# Side chains at a nanobody's interface with a PepSY domain

The target is a PepSY domain-containing protein from Chloroflexota, and the sequence used here may be a single domain of it. The binding site takes in a strand near the C-terminus, part of a helix and the adjoining loops.

Target sequence: MSDEIKTAEKATVIAHSFIKKYRSFARPVKAIREDDAWLVDIDVGPLAAKIAKVKIDAKTGDILEYTIPA

Starting nanobody (VHH): EVQLVESGGGVVQPGGSLRLSCAASGFTLSSYNMYWYRQAAGIERELIASITNKGILVYADSVKGRFTISRDNSENTMYLQMNSLRAEDTGLYYCVKGSGDPPFQPDPNAVWGQGTLVTVSS

Predicted structure:
């Protein structure tokens, strides 16, 4: 049974764990459900806010896309 | 021997589209993180997009929604579909093979193609 990601909290944990593999600073900002995906914003600062965006498949919890902060 | 051959660059007007190809030989493309980098005159090379060995898509914020990276494992080829092109997209586009690095940049032992030139001019 796939464990659908039903809450922003669970989506945030997945995104945060992914980012922490590559960034020493990672602070979750928000998570929004959009259709079959979660869109999670993570501040990867630390000096000035830089928002990385992580797209997660809500049905499987797989990371689908990552947008490098500007 | 690892080889990367880019193609598909050219001259287009703003708002136009191009599709870049990177034909890989000497390795299985889907086993590695693969990247597209861009270098404009007077600017350091910048990561535009990548597709990881796990299939995760990575985009620079400046191209998100306009560019799409993909691969065809049966042809061992990576693609970059570039839509809604702008003058600032002008540059030399490189295909890059990583060696299992983090998905955000290749390691020092990465293999780079020769590049394919994209010119967006009115």
């Amino acid at each position: 049974m796939s464990d659908e990601i039903k809450t922003a909290e669970k989506a945030t944990v997945i995104a945060h764990s992914f980012i922490k593999k590559y960034r020493s600073f990672a602070r979750p900002v928000k998570a929004i459900r959009e259709d079959d995906a979660w869109l999670v914003d993570i501040d990867v600062g630390p000096l000035a806010a830089k928002i990385a965006k992580v797209k997660i498949d809500a049905k499987t919890g797989d990371i689908l896309e990552y947008t490098i902060p500007a | 021997e690892v080889q990367l051959v880019e193609s598909g660059g050219g001259v287009v007007q703003p708002g136009g589209s191009l599709r870049l190809s990177c034909a890989a030989s000497g390795f299985t493309l889907s086993s590695y993180n693969m990247y597209w980098y861009r270098q404009a005159a007077g600017i350091e090379r910048e990561l535009i997009a990548s597709i990881t060995n796990k299939g995760i898509l990575v985009y620079a914020d400046s191209v998100k929604g306009r560019f799409t990276i993909s691969r065809d494992n049966s042809e061992n080829t990576m693609y970059l579909q570039m839509n809604s092109l702008r003058a600032e997209d002008t540059g030399l586009y490189y295909c890059v093979k990583g060696s299992g690095d983090p998905p955000f940049q290749p390691d020092p032992n990465a293999v780079w193609g020769q590049g394919t030139l994209v010119t967006v001019s009115s």

Every structure and binding outcome here is predicted by computer, not measured. Residues are numbered sequentially along each chain, not by an antibody scheme.

In the starting model, the binder's CDR2 runs along the target strand from Leu64 to Ile68, while CDR3 lies against target Phe18 and Tyr22. Each round makes one replacement in the binder's parent sequence, meaning the best design so far.

## Round 1: Pro103Ile

Is predicted binding impaired by Pro103Ile? Not at all; it is enhanced. In CDR3, Pro103 rests against target Tyr22 alone, whereas isoleucine also reaches target Phe18. Its branched hydrocarbon side chain probably covers this aromatic patch more fully. Binder Lys64 also settles against target Glu65. Ile103 joins the parent sequence.

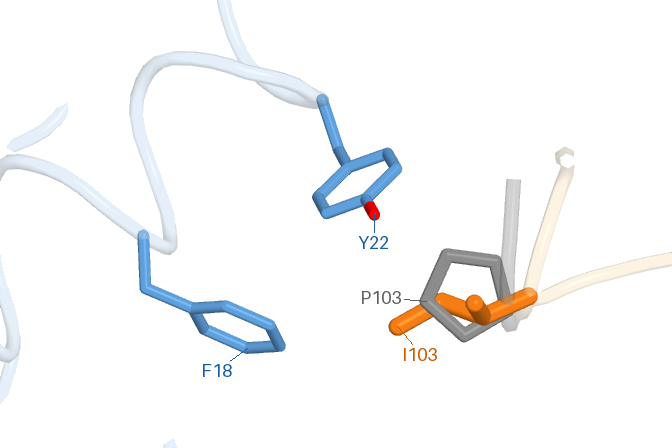
Pro103Ile, with the old side chain in gray, the new one in orange, and target Phe18 and Tyr22 in blue. Only one of the repeated predictions is pictured each time, with dashes for its possible hydrogen bonds; the text follows the consensus of the predictions, so the two can differ.

## Round 2: Ile56Tyr

Is Ile56Tyr favourable or unfavourable for binding? Strongly unfavourable, by prediction. Ile56 in CDR2 nestles against target Phe18 and Ile63, but with tyrosine there the binder cannot be placed reliably. A large ring with a polar tip may fit this hydrophobic spot poorly. Ile56 stays.

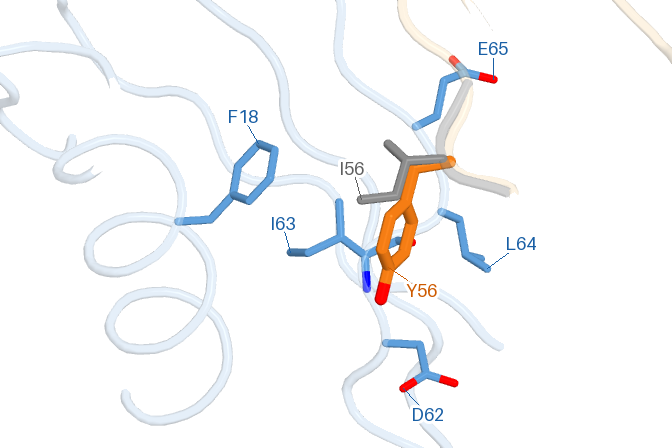
Ile56Tyr laid onto the parent's pose, near target Phe18, Ile63 and Leu64.

## Round 3: Val58Leu

Is the Val58Leu variant a poorer binder than the parent sequence? Yes, it is predicted to be far poorer. Val58 in CDR2 sits against target Tyr66 and Ile68, and the leucine variant has no dependable binding arrangement. Both residues are hydrophobic, so shape is the likely cause: valine branches at its beta carbon, which suits an extended strand, while leucine branches farther out. The replacement is dropped.

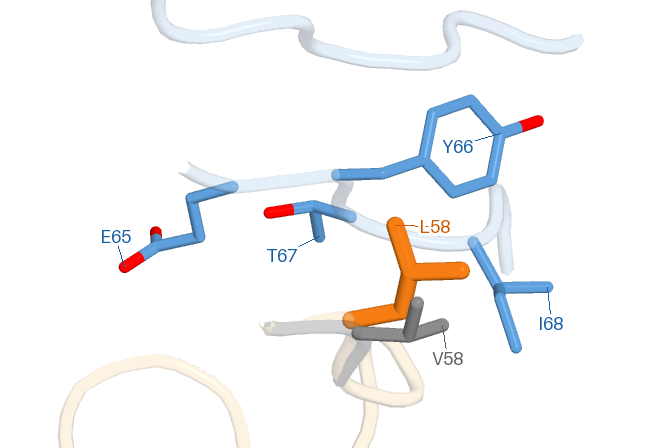
Val58Leu laid onto the parent's pose, beside target Glu65 through Ile68.

## Round 4: Ile103Leu

Does Ile103Leu impair binding? No, modelled binding is preserved. Leucine meets target Phe18 and Tyr22 just as isoleucine does, and binder Phe104 gains a contact with target Arg23. This CDR3 position seems to accept more than one hydrophobic shape. With no clear gain, the parent keeps Ile103.

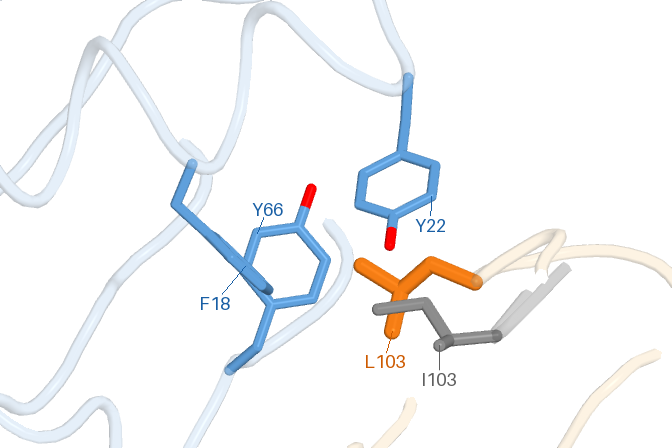
Ile103Leu with target Phe18, Tyr22 and Tyr66.

## Round 5: Leu57Gln

Does Leu57Gln work for or against binding? Heavily against it, in the prediction. The backbone of Leu57 in CDR2 hydrogen-bonds to the backbone of target Leu64 and Tyr66. Glutamine could in principle do the same, yet no trustworthy complex emerges, so these contacts do not explain the loss. Perhaps a flexible polar side chain shelters the paired strands less well. Leu57 remains.

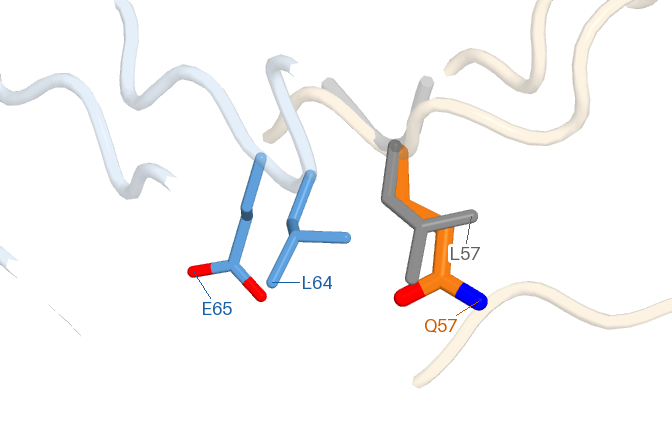
Leu57Gln laid onto the parent's pose, with target Leu64 and Glu65.

## Round 6: Val58Phe

Does the Val58Phe variant bind less well than the parent sequence? Yes, it is expected to bind far less well. Where valine fits against target Tyr66 and Ile68, phenylalanine leaves the binder without a convincing placement. Its rigid ring may be too bulky to let CDR2 lie close to the target strand. The parent is unchanged.

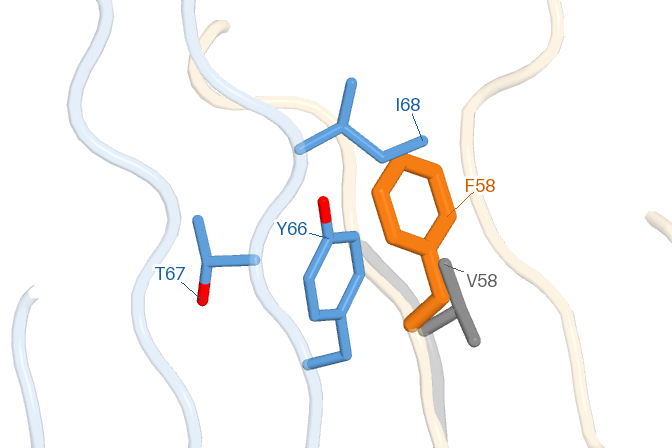
Val58Phe laid onto the parent's pose, with target Tyr66, Thr67 and Ile68.

## Round 7: Tyr59Met

Is binding weakened by Tyr59Met? Yes, predicted binding is weaker. Methionine keeps this CDR2 residue's backbone hydrogen bonds to target Tyr66 and Ile68 but loses the tyrosine's packing against target Glu65. Binder Lys64 also stops packing there. Binder Asp61 gains a contact with target Thr67, and Lys64 a hydrogen bond to it, but these apparently do not make up for the broad, flat ring. Tyr59 is retained.

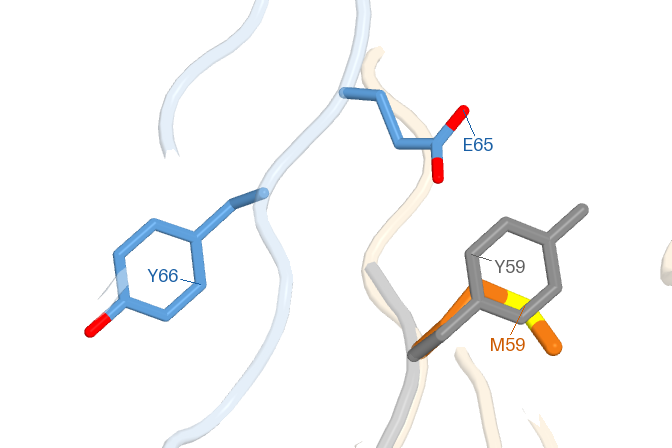
Tyr59Met with target Glu65 and Tyr66.

## Round 8: Leu57Tyr

Is Leu57Tyr favourable or unfavourable? Neither; it looks neutral in the model. Tyrosine preserves the backbone hydrogen bonds to target Leu64 and Tyr66, although binder Lys64 loses its packing against target Glu65. Leucine and tyrosine both offer much more nonpolar surface than glutamine, which may be what this position needs. The parent keeps leucine.

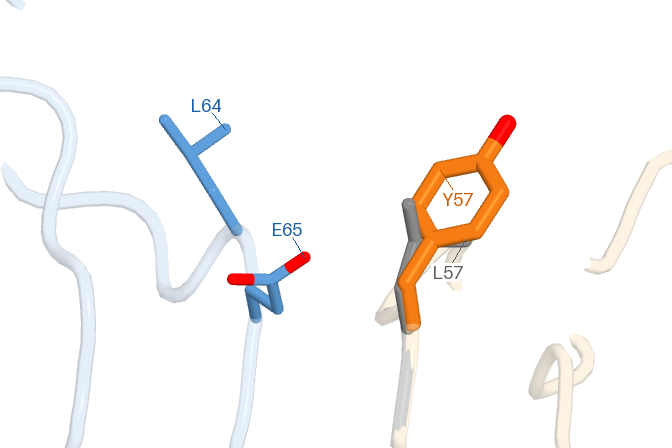
Leu57Tyr with target Leu64 and Glu65.

## Round 9: Pro106Ala

Is the Pro106Ala variant a poorer binder than the parent sequence? Yes, much poorer by prediction. Pro106 in CDR3 makes no lasting contact with the target, yet the alanine variant cannot be positioned with confidence. Direct contacts offer no explanation. Proline's ring restricts the backbone, so it may hold the loop in a shape that presents Ile103 and Phe104 to the target. Pro106 stays.

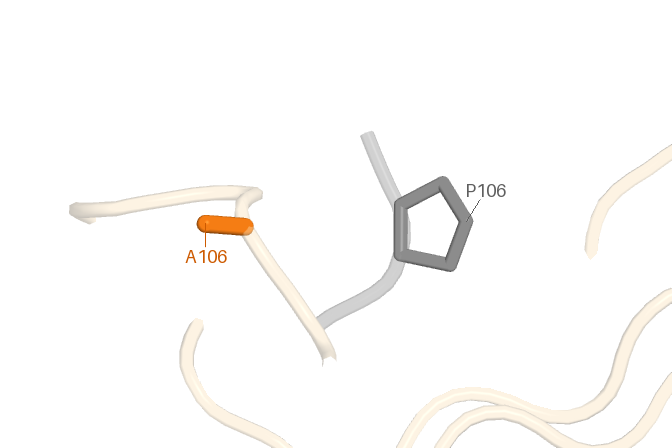
Pro106Ala laid onto the parent's pose, with no target residue near enough to draw.

## Round 10: Pro102Asp

Is binding impaired by Pro102Asp? No, computed binding improves. Pro102 in CDR3 lies against target Tyr22 in the starting design but has no consistent target contact in the current parent. Aspartate only grazes Tyr22, which hardly explains the gain. A charged side chain may suit a position left open to water, or the loop may benefit from more freedom here. Asp102 is carried forward.

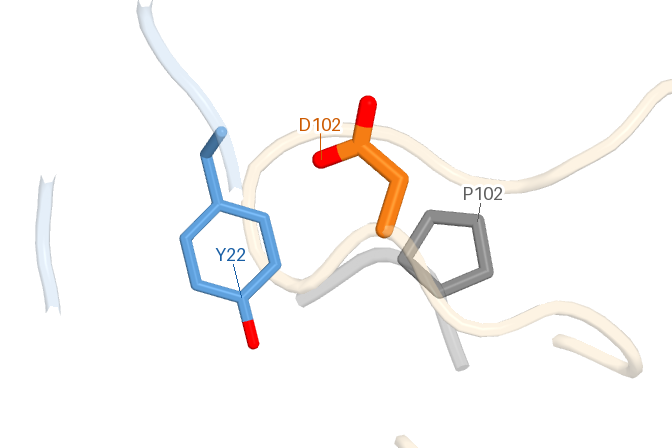
Pro102Asp with target Tyr22.

## Round 11: Gly55Val

Does Gly55Val help or hinder binding? It hinders, according to the prediction. Glycine and valine both just brush target Leu64, so the contacts do not tell them apart. Glycine can adopt backbone angles that are difficult for valine, and this part of CDR2 may rely on them. The parent keeps Gly55.

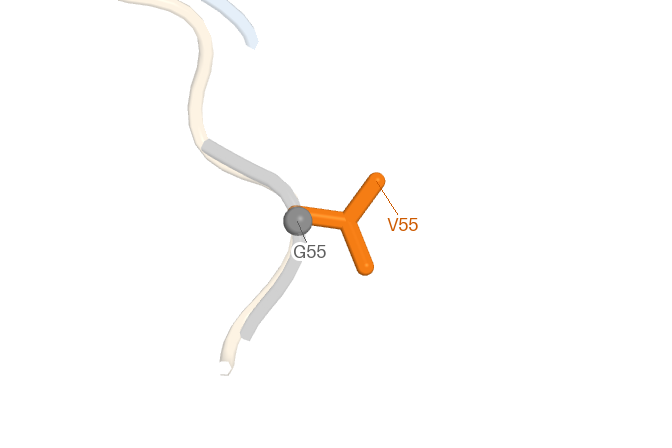
Gly55Val, with no target residue close enough to be shown.

## Round 12: Val58Ile

Is the Val58Ile variant a poorer binder than the parent sequence? No, it is predicted to be a better one. Isoleucine contacts the same target residues, Tyr66 and Ile68, while binder Lys64 gives up its packing against target Glu65. Isoleucine keeps valine's beta branch and adds one carbon, so it plausibly fills the space more snugly without the change of shape that leucine or phenylalanine brings. Ile58 enters the parent sequence.

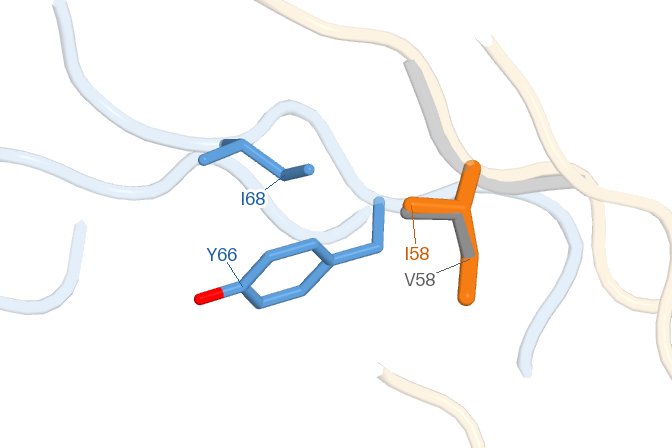
Val58Ile with target Tyr66 and Ile68.

## Round 13: Ile103Pro

Does binding suffer from Ile103Pro? No, it is predicted to hold about level. Restoring proline loses the contact with target Phe18 and keeps the one with Tyr22. Meanwhile binder Asp101 gains a backbone hydrogen bond to target Tyr22, binder Asp102 leans on that same residue, and binder Phe104 reaches target Ile68.

These additions may offset the loss. Proline trails isoleucine in round 1, but the parent now carries Asp102 and Ile58, suggesting that a residue's value depends on its surroundings. Ile103 is kept.

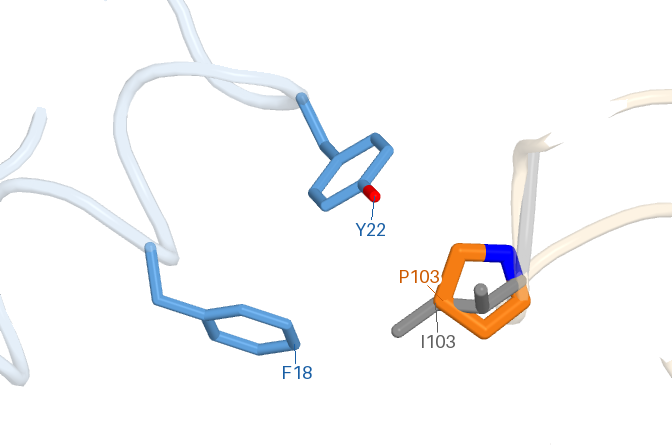
Ile103Pro with target Phe18 and Tyr22.

## Round 14: Ile58Tyr

Is Ile58Tyr favourable or unfavourable for binding? The prediction is very unfavourable. Isoleucine fits against target Tyr66 and Ile68, whereas the tyrosine variant yields no reliable complex. As with phenylalanine, an aromatic ring is probably too large for this space. Ile58 remains.

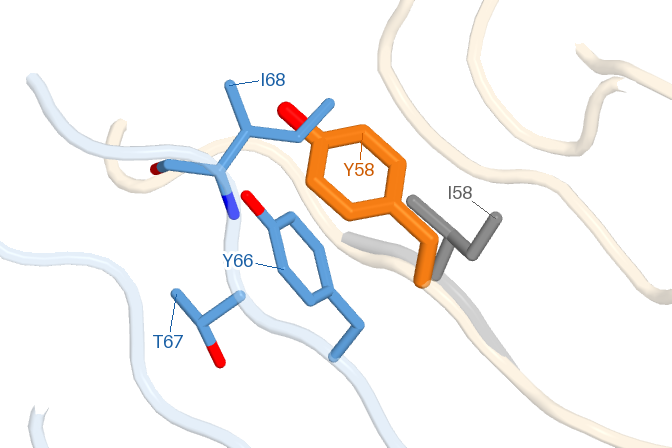
Ile58Tyr laid onto the parent's pose, with target Tyr66, Thr67 and Ile68.

## Round 15: Ile103Gly

Does Ile103Gly make a poorer binder than the parent sequence? Yes, a far poorer one in the model. Glycine removes the side chain that covers target Phe18 and Tyr22, and the binder's placement becomes uncertain. Unlike proline, it offers neither a nonpolar ring nor backbone restraint, and either lack could matter. The replacement is set aside.

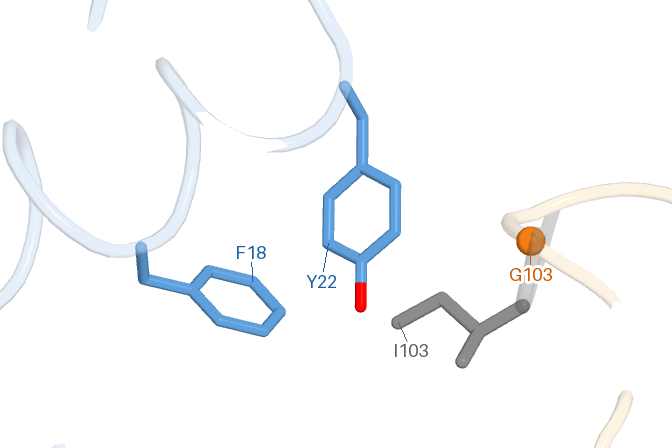
Ile103Gly laid onto the parent's pose, with target Phe18 and Tyr22.

## Round 16: Ile103Glu

Is predicted binding impaired by Ile103Glu? Yes, severely. Isoleucine lies on target Phe18 and Tyr22, but with glutamate no well-defined complex appears. Pressing a carboxylate against those rings would probably strip it of water with little in return, so having a side chain of some length seems insufficient. The parent keeps Ile103.

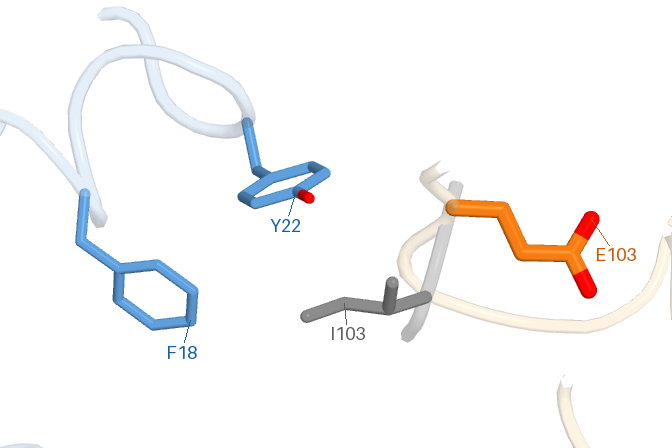
Ile103Glu laid onto the parent's pose, beside target Phe18 and Tyr22.

## Round 17: Phe104Val

Does Phe104Val favour or disfavour binding? It is predicted to disfavour it. Phe104 in CDR3 sits among target Phe18, Tyr22 and Tyr66, whereas valine contacts only target Ile68. Binder Ile103 picks up target Tyr66, and binder Leu47 loses its contact with target Ile68. The interface rearranges, but the small side chain apparently cannot span the aromatic cluster as the ring does. Phe104 stays.

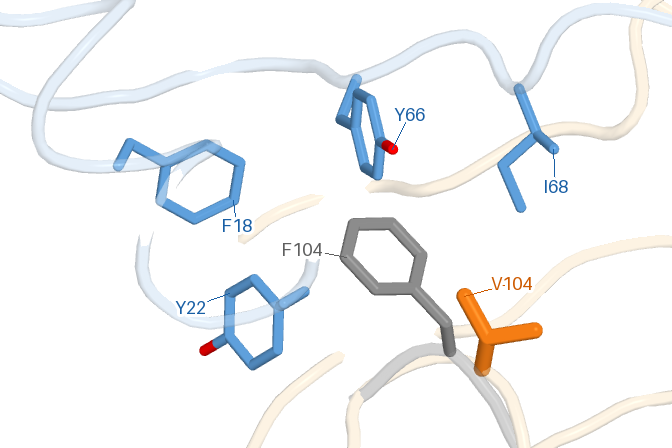
Phe104Val with target Phe18, Tyr22, Tyr66 and Ile68.

## The resulting design and the target's preferences

The best design in the series carries Val58Ile, Pro102Asp and Pro103Ile. It is predicted to bind far better than the starting nanobody, and its interface is modelled with confidence.

Final sequence: EVQLVESGGGVVQPGGSLRLSCAASGFTLSSYNMYWYRQAAGIERELIASITNKGILIYADSVKGRFTISRDNSENTMYLQMNSLRAEDTGLYYCVKGSGDDIFQPDPNAVWGQGTLVTVSS

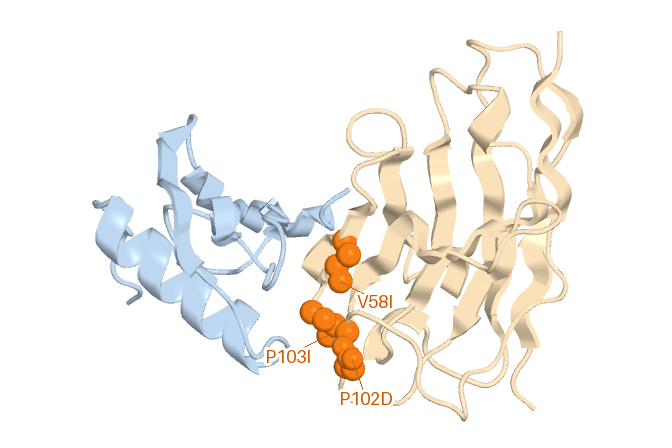
The whole final complex, with the target in pale blue, the binder in pale orange and the side chains that differ from the start as orange spheres.

The predictions favour a binder that pairs with the target strand and covers the neighbouring aromatic patch. Binder Leu57, Tyr59 and Asp61 supply the backbone hydrogen bonds along target Leu64, Tyr66 and Ile68. In the binder's framework, Lys64 forms a salt bridge with target Glu65 and Leu47 rests on target Ile68, though neither position is varied here.

Along the binder's CDR2, the preferred side chains are closely fitted. Position 58 does best with isoleucine, followed by valine, while leucine and aromatic rings fare very badly. Position 56 favours isoleucine over tyrosine, position 57 accepts leucine or tyrosine but not glutamine, and position 59 favours tyrosine over methionine.

In CDR3, the models favour the ring of Phe104 over a small aliphatic residue, together with a nonpolar side chain at 103: isoleucine, leucine or, alongside Asp102 and Ile58, proline. Glycine and glutamate are best avoided there. Positions with little target contact matter too, perhaps through loop shape, and the predictions favour aspartate over proline at 102 and leaving Gly55 and Pro106 in place.